# Fitting a helical minibinder to a CHAT domain protein

A patch of aromatic rings, prolines and aliphatic side chains, interspersed with charged and polar groups, poses a problem of shape and solvation. A binder has to cover the nonpolar surface without crowding it, and any polar group it buries needs a partner to replace the water lost. The target here was such a patch on a CHAT domain-containing protein from a Deltaproteobacteria bacterium, and the binder was an 87-residue helical miniprotein. All structures and outcomes below were computed, and none was measured in an assay.

Target sequence: MPQSAVYLRKEATKPKAISQSPHYEILHFAVHGELKEDDPMGSALLLAGEGKEDGRLKVGEIFSLNLKADAVVLSACETALGKISNGDEIIGLIRAFIYAGTPSVIATLWKVNDRSSYELMREFYANLRSMKKADALRRAQLKTMEEFPQPFFWAAYELTGEP

Starting binder sequence: MSTSIAIAVLLIVLSDIYALNKNIGEKEKKKMLRLFMKAVFKVFKYKFTDDSEKLVRKFLTLMKKYPDDEKAFMREAKKELREYLER

Co-folded model of the target and the binder:
């Protein structure tokens, strides 16, 4: 009851994402991002189109949201070319969510596996009952390592903002 | 958290990137290795410094030295990791 989370996947429309965003303590975007290395402020989350709307939730639109989320999770962001991020490309999206009112953003540095991501996030949410977000994340990463030893499966997650 | 576990995890990173050795360019290989090492260092609470960057370059050099002998590469890489992390 004290915690509520919503998962927004590729089939979610932009209007649905916007309408749901002020109502959850944790907002998880499991969608592709259009990350622009040369122009981080030109970045967007790629949601489903609706009518004439292309479904891109742009940094400028995120700035205008009034979020109540304690954390935003961005779990599928990669460059438009599928390249591994060095972390600079997602800065615009991270800044936008923090400005919109979330204290913390957890973003993946590369595209993550669905099974390992599910286990990691489940453990993270359980850990939040008794510890701060940074510790909750680190412990979830270490727990996930027990089943998926390769760092590819658990090391991608990085918290920015309040720990 | 044990240094031995950190070394084991970093060796997994090195093995995975070594396996990609022939399929990606030198610049992309360096970016991948740096990114994964930095991410693992963060989880194990090691600082990623200029000396860490030197270590990345040493691993890339070792991959070139042993392009077809993964066992030799891993043996030398383990020595470098132990010297770096146990120091």
């Amino acid at each position: 009851m004290p915690q509520s989370a919503v998962y927004l996947r590729k089939e979610a429309t932009k209007p649905k994402a916007i309408s749901q965003s002020p109502h959850y303590e944790i907002l998880h975007f499991a969608v592709h991002g259009e990350l622009k290395e040369d122009d981080p402020m030109g970045s967007a989350l790629l949601l489903a189109g609706e009518g004439k709307e292309d479904g891109r939730l742009k940094v400028g639109e995120i700035f205008s949201l009034n979020l109540k989320a304690d954390a935003v999770v961005l779990s599928a962001c990669e460059t438009a070319l599928g390249k591994i991020s060095n972390g600079d490309e997602i800065i615009g999206l991270i800044r936008a969510f923090i400005y919109a009112g979330t204290p913390s953003v957890i973003a993946t540095l590369w595209k993550v596996n669905d099974r390992s991501s599910y286990e990691l996030m489940r453990e993270f949410y359980a850990n939040l009952r008794s510890m701060k977000k940074a510790d909750a994340l680190r412990r979830a990463q270490l727990k996930t390592m027990e089943e998926f030893p390769q760092p590819f499966f658990w090391a991608a997650y990085e918290l920015t903002g309040e720990p | 958290m044990s240094t031995s576990i950190a070394i084991a995890v970093l060796l997994i990173v090195l093995s995975d990137i070594y396996a990609l050795n022939k399929n990606i360019g030198e610049k992309e290989k360096k970016k991948m290795l740096r990114l994964f090492m930095k991410a693992v260092f963060k989880v194990f609470k090691y600082k990623f410094t200029d000396d860490s960057e030197k270590l990345v370059r040493k691993f890339l050099t070792l991959m070139k030295k042993y392009p077809d002998d993964e066992k030799a590469f891993m043996r030398e890489a383990k020595k470098e990791l132990r010297e770096y992390l146990e120091r």

In the starting model, binder helix 1 lay along the target's P149, Q150 and P151. Helix 2 ran from the target's I84, past W110 and W154, to R138. A script chose the mutations, and each candidate was built from and compared with the best design so far, called the template. Mutations are always in the binder, and target residues are identified as such.

## 1. D16N/F36L/V40Q

D16, in helix 1, only grazed target Q150. In helix 2, F36 packed against target W110 and F152, and V40 rested on target P151.

The modelled interface deteriorated sharply, and the starting design remained the template. The candidate could not be docked with confidence. A smaller side chain beside the aromatic rings and a polar amide against the proline were both plausible costs, but the effects of the mutations could not be separated.

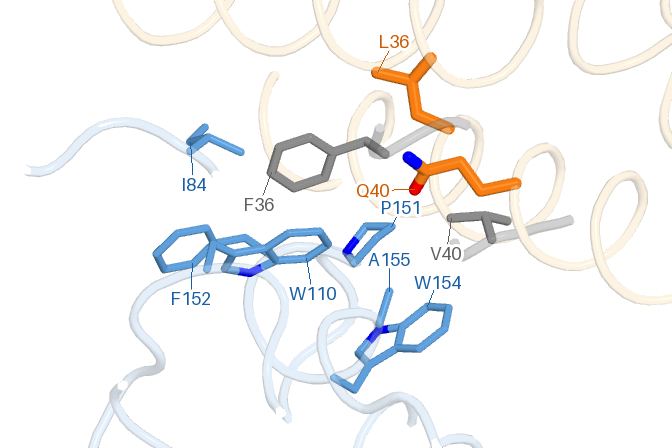
F36L and V40Q near target W110, P151, F152 and W154, with the variant laid onto the template's pose, old side chains in gray, new ones in orange and target residues in blue. These views use one predicted model apiece and draw its polar contacts as dashes; the text follows the consensus of the predictions, so the two can differ.

## 2. I12L

I12, in helix 1, lay against the target loop at P149 and Q150 and reached P151 just beyond it.

With this mutation the modelled interface improved, and the candidate became the template. L12 kept P149 and Q150 but no longer packed on P151, so added contact was not the explanation. Leucine branches farther from the backbone than isoleucine and generally suits a helix better, which may have let it sit more comfortably against the loop.

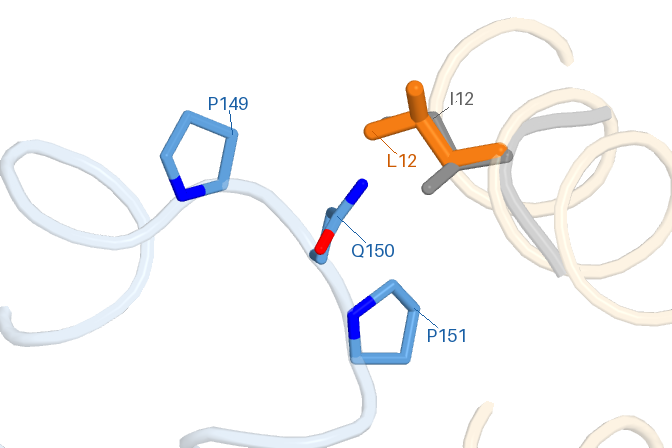
I12L beside target P149, Q150 and P151.

## 3. K27E

K27, in helix 2, had no lasting contact with the target.

Reversing its charge left the modelled interface essentially unchanged, and the template stood. E27 found no partner either, and was probably too far from the target for its charge to matter.

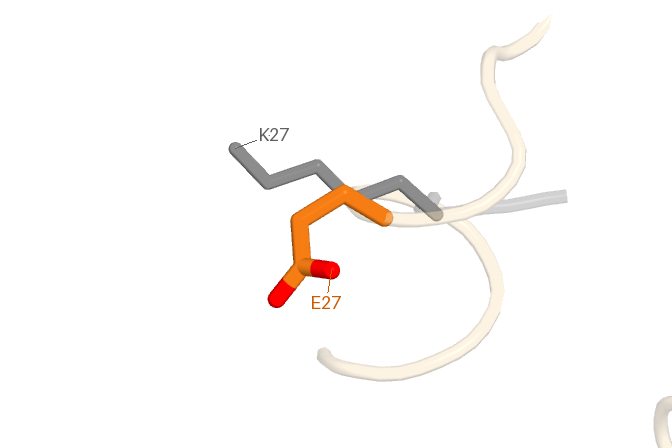
K27E, with no target residue near enough to be drawn.

## 4. L12V

The template's L12 packed against target P149 and Q150.

A large deterioration of the modelled interface followed, and leucine was kept. V12 touched target Q150 and P151 but lost P149. Both leucine and isoleucine had reached that proline, so valine was probably too short to fill the space along the loop.

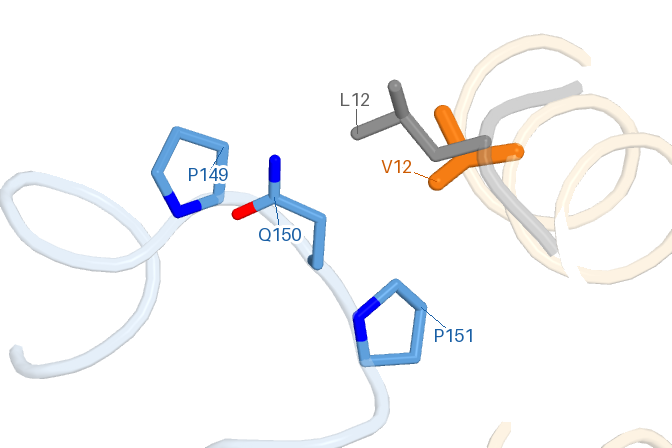
L12V beside target P149, Q150 and P151.

## 5. V40L

V40 sat in helix 2, against the ring of target P151.

The modelled interface deteriorated severely, and the mutation was dropped. No reliable binding pose emerged. Leucine is nonpolar like valine, so the likely problem was size or shape in a tight space. Glutamine in candidate 1 was also longer than valine, and may have met the same limit.

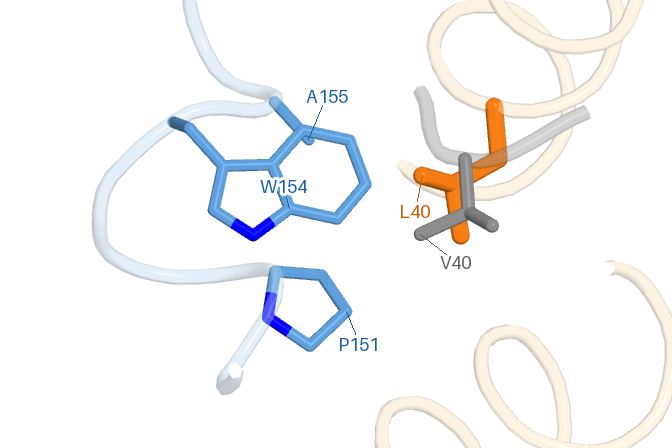
V40L near target P151, W154 and A155.

## 6. L11A/M32Q/F59L

M32, in helix 2, packed on target I84. Neither L11 in helix 1 nor F59 in helix 3 made steady contact with the target.

Together these mutations improved the modelled interface, and all were carried forward. Q32 only brushed target I84, while A11 and L59 stayed out of contact, so the contacts did not explain the gain. The smaller side chains might have adjusted how the binder's own helices packed, but no mutation could be credited individually.

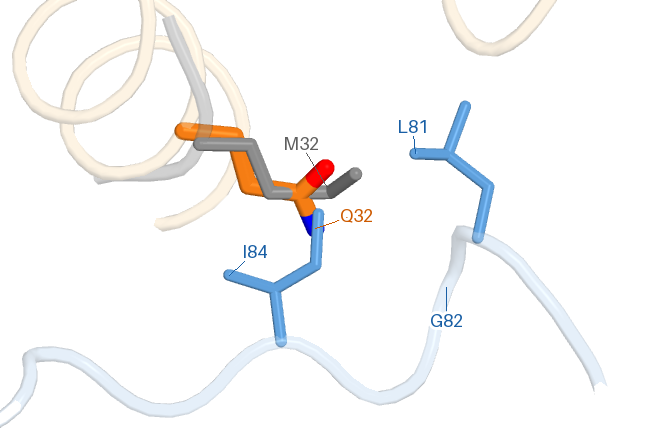
M32Q near target L81, G82 and I84.

## 7. I5K

I5, early in helix 1, had no persistent target contact in this template.

The modelled interface held roughly level, and isoleucine stayed. K5 did pack on target M145, presumably through the hydrocarbon part of its side chain, but this new contact brought no clear benefit.

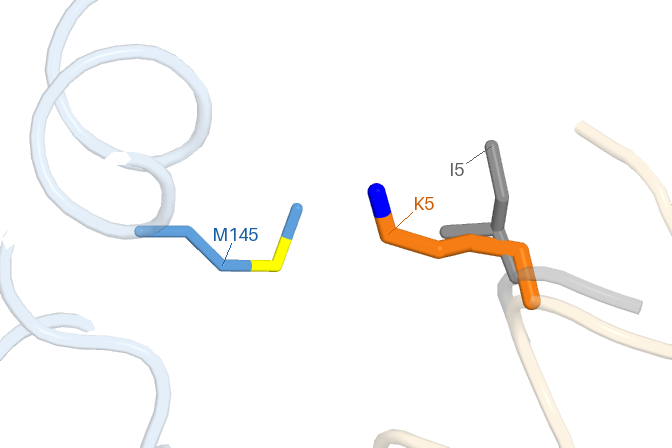
I5K beside target M145.

## 8. V9S/D16F/F36M

In helix 1, V9 packed on target P151 and W154, and D16 skimmed target Q150. F36, in helix 2, lay against target W110 and F152.

The result was an improved modelled interface, and this candidate took over as the template. S9 kept only W154, F16 packed on target F152, and M36 retained both aromatic partners. Elsewhere, the binder's I5 gained target M145 and its V40 gained target W154.

Exchanging a poorly engaged carboxylate for a ring that could cover F152 made chemical sense. Flexible methionine may have left room for that ring, and the smaller serine may have let the helices settle differently. None of these mutations was tested alone, so the gain belonged to the set.

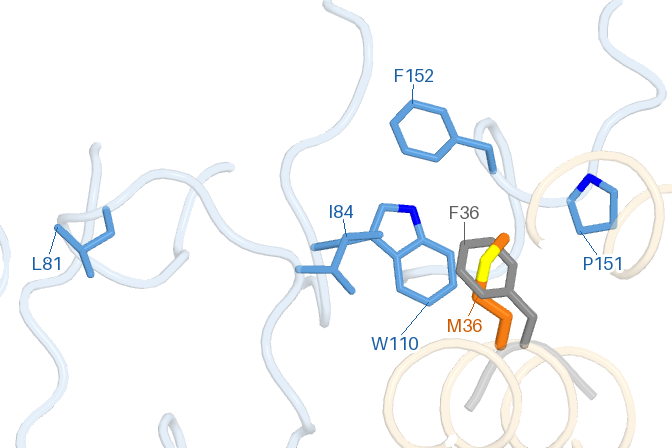
F36M near target I84, W110, P151 and F152.

## 9. L12R/K31M/V43A

In this template L12 touched target P149, Q150 and P151, and K31 in helix 2 lay on target N86. At the end of that helix, V43 packed on target Q141, L142 and W154 while its backbone hydrogen-bonded to target R138.

The modelled interface deteriorated, and none of the mutations was kept. R12 retained leucine's partners, and M31 shifted to target I84 and S85. A43 preserved the hydrogen bond and the W154 contact but lost Q141 and L142. The binder's F44 gained target M145, while its S9 lost target W154 and its K42 lost target E158. Thinner packing at position 43 was a plausible cause, as was placing a charge beside the prolines.

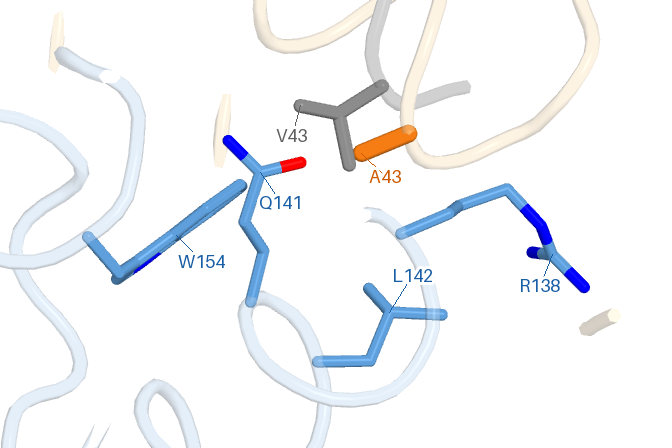
V43A among target R138, Q141, L142 and W154.

## 10. K27E

This charge reversal came up again on the newer template, where K27 still lay clear of the target.

No appreciable change appeared in the modelled interface, and lysine was retained. E27 again made no steady contact, consistent with a position outside the binding face.

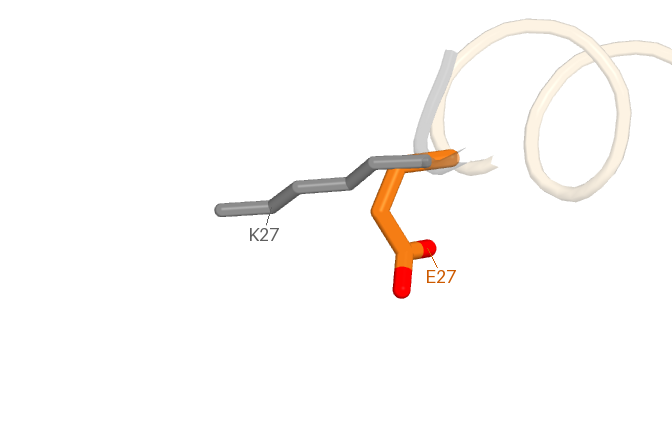
K27E, with no target residue in drawing range.

## 11. K22F/K45E/R82K

K45, in the loop after helix 2, packed against target R138, bringing two positive charges close together. The binder's K22 in helix 1 and R82 in helix 4 had no steady target partners.

The modelled interface came out about the same, so the template was unchanged. E45 formed a salt bridge with target R138, and the binder's F44 picked up target M145. F22 and K82 stayed out of contact. An exposed ion pair competes with water and often yields little, which could explain the result, although the other mutations might have masked a benefit.

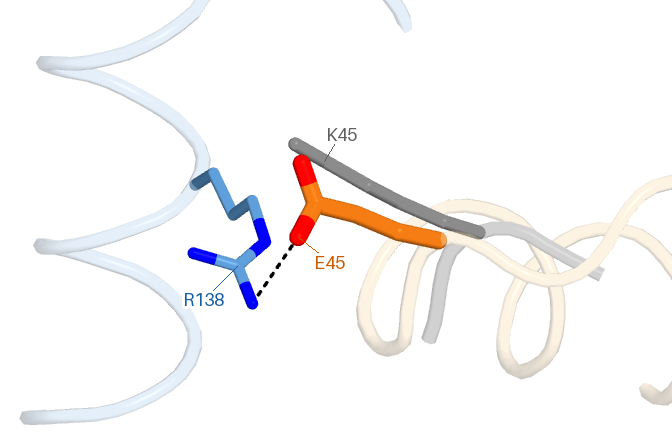
K45E beside target R138.

## 12. A8N

A8, in helix 1, did not engage the target.

The modelled interface neither improved nor deteriorated noticeably, and alanine remained. N8 made no steady contact either. Asparagine is a poorer helix former, but any such cost was apparently too small to show.

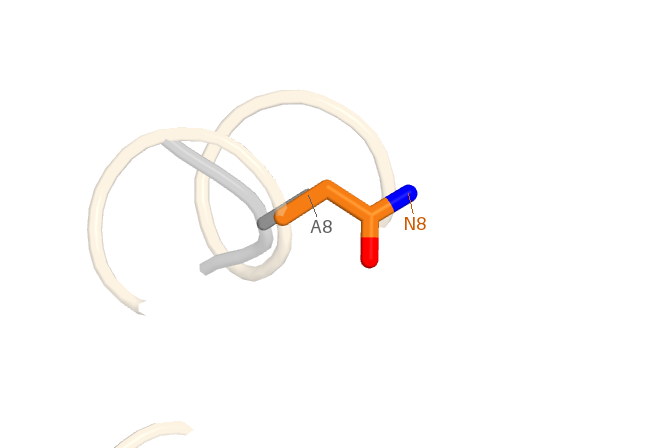
A8N, with no target residue close enough to appear.

## 13. I5K/I24L/K45E

I5 now packed on target M145, and K45 still sat beside the like charge of target R138. I24, in the loop between helices 1 and 2, had no steady target contact.

These mutations made little difference to the modelled interface and were not adopted. K5 barely reached M145, L24 remained out of contact, and E45 again paired with R138. The binder's F44 gained target M145, while its K42 lost target E158. The salt bridge had now appeared in two different combinations without a net gain, suggesting that it was worth little here.

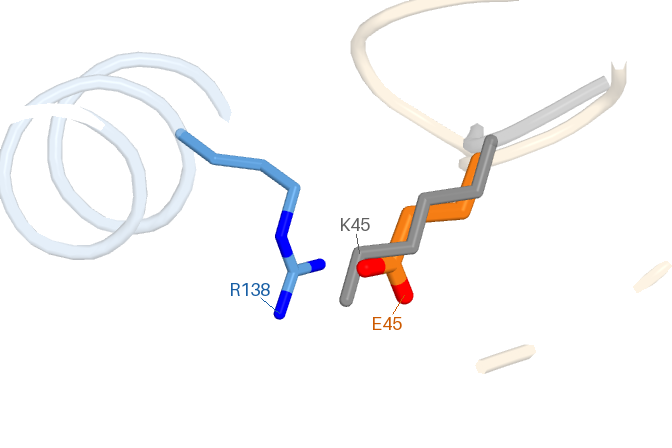
K45E next to target R138.

## 14. Q32S/L35F/M36A

These residues lined one face of helix 2. Q32 packed on target I84, L35 on target L109 and W110, and M36 on target W110 and F152.

The modelled interface deteriorated greatly, and the template was kept. The prediction gave no trustworthy placement for the binder. Serine and alanine probably left gaps, while a rigid ring at position 35 may have crowded W110. Any of these effects could have dominated.

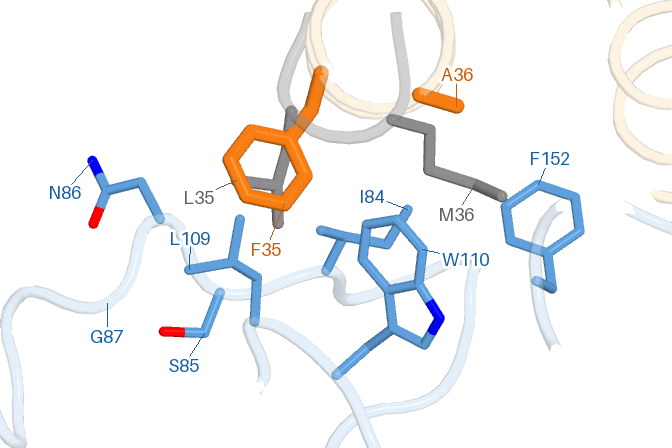
L35F and M36A near target I84, N86, L109, W110 and F152.

## 15. S9W

S9, in helix 1, tucked against target W154.

Tryptophan caused a steep deterioration of the modelled interface, so serine stayed. The binder no longer adopted a confident pose. Valine and serine had both been accommodated here, which suggested that the indole was too large for the space beside target P151 and W154.

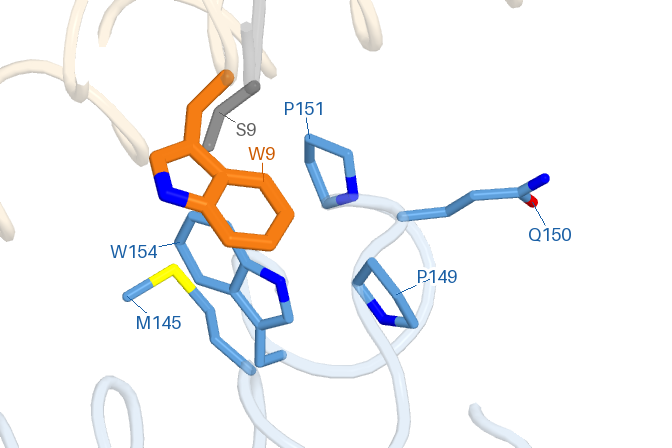
S9W near target M145, P149, P151 and W154.

## 16. I5K

The mutation from candidate 7 was tried alone on the current template, in which I5 packed on target M145.

Once more the modelled interface was about level, and the template stood. K5 only grazed M145, and the binder's K42 lost target E158. Neither contact appeared to carry much weight.

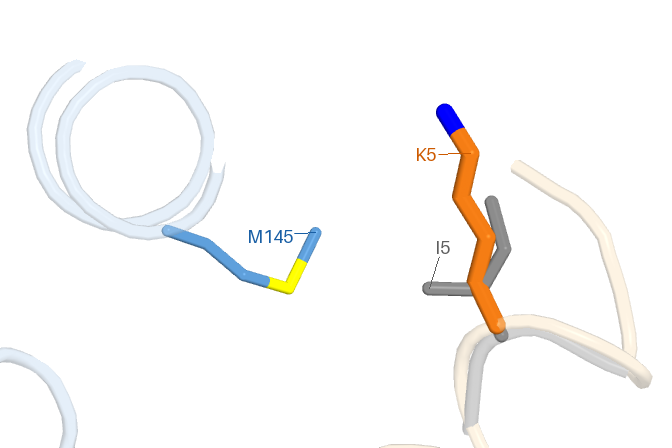
I5K next to target M145.

## The best design

Candidate 8 was the best overall, carrying V9S/L11A/I12L/D16F/M32Q/F36M/F59L relative to the start. Its modelled interface was greatly improved over that of the starting design and was predicted with confidence.

Final binder sequence: MSTSIAIASLALVLSFIYALNKNIGEKEKKKQLRLMMKAVFKVFKYKFTDDSEKLVRKLLTLMKKYPDDEKAFMREAKKELREYLER

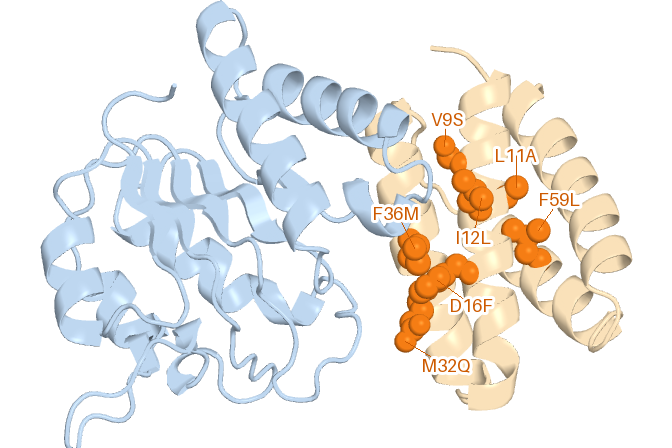
The final complex, with the target in pale blue, the binder in pale orange and the side chains that differ from the start as orange spheres.

## What the target wants from a binder

The predictions favored closely fitted, mostly nonpolar side chains over the target's P149 to W154 stretch and W110. In binder helix 1, leucine was the preferred residue at position 12, against the target's proline-rich loop, with V13 beside target P151. Position 9 suited a small residue. Phenylalanine at position 16 covered target F152, though its support came only from a combined change.

In binder helix 2, the favored arrangement placed L35, M36 and A39 around target W110 and a compact valine at position 40 against target P151 and W154. V43 supplied packing against target L142 and W154 and a backbone hydrogen bond to target R138. The binder's periphery was more permissive, with no clear predicted gain or loss from candidates that changed the charge at positions 5, 27 or 45.

The clearest things to avoid, according to the predictions, were a bulky ring at binder position 9, a shorter side chain at 12 and a longer one at 40. Combinations that shrank position 36 to leucine or alanine, or position 43 to alanine, were also disfavored, although those mutations were never isolated.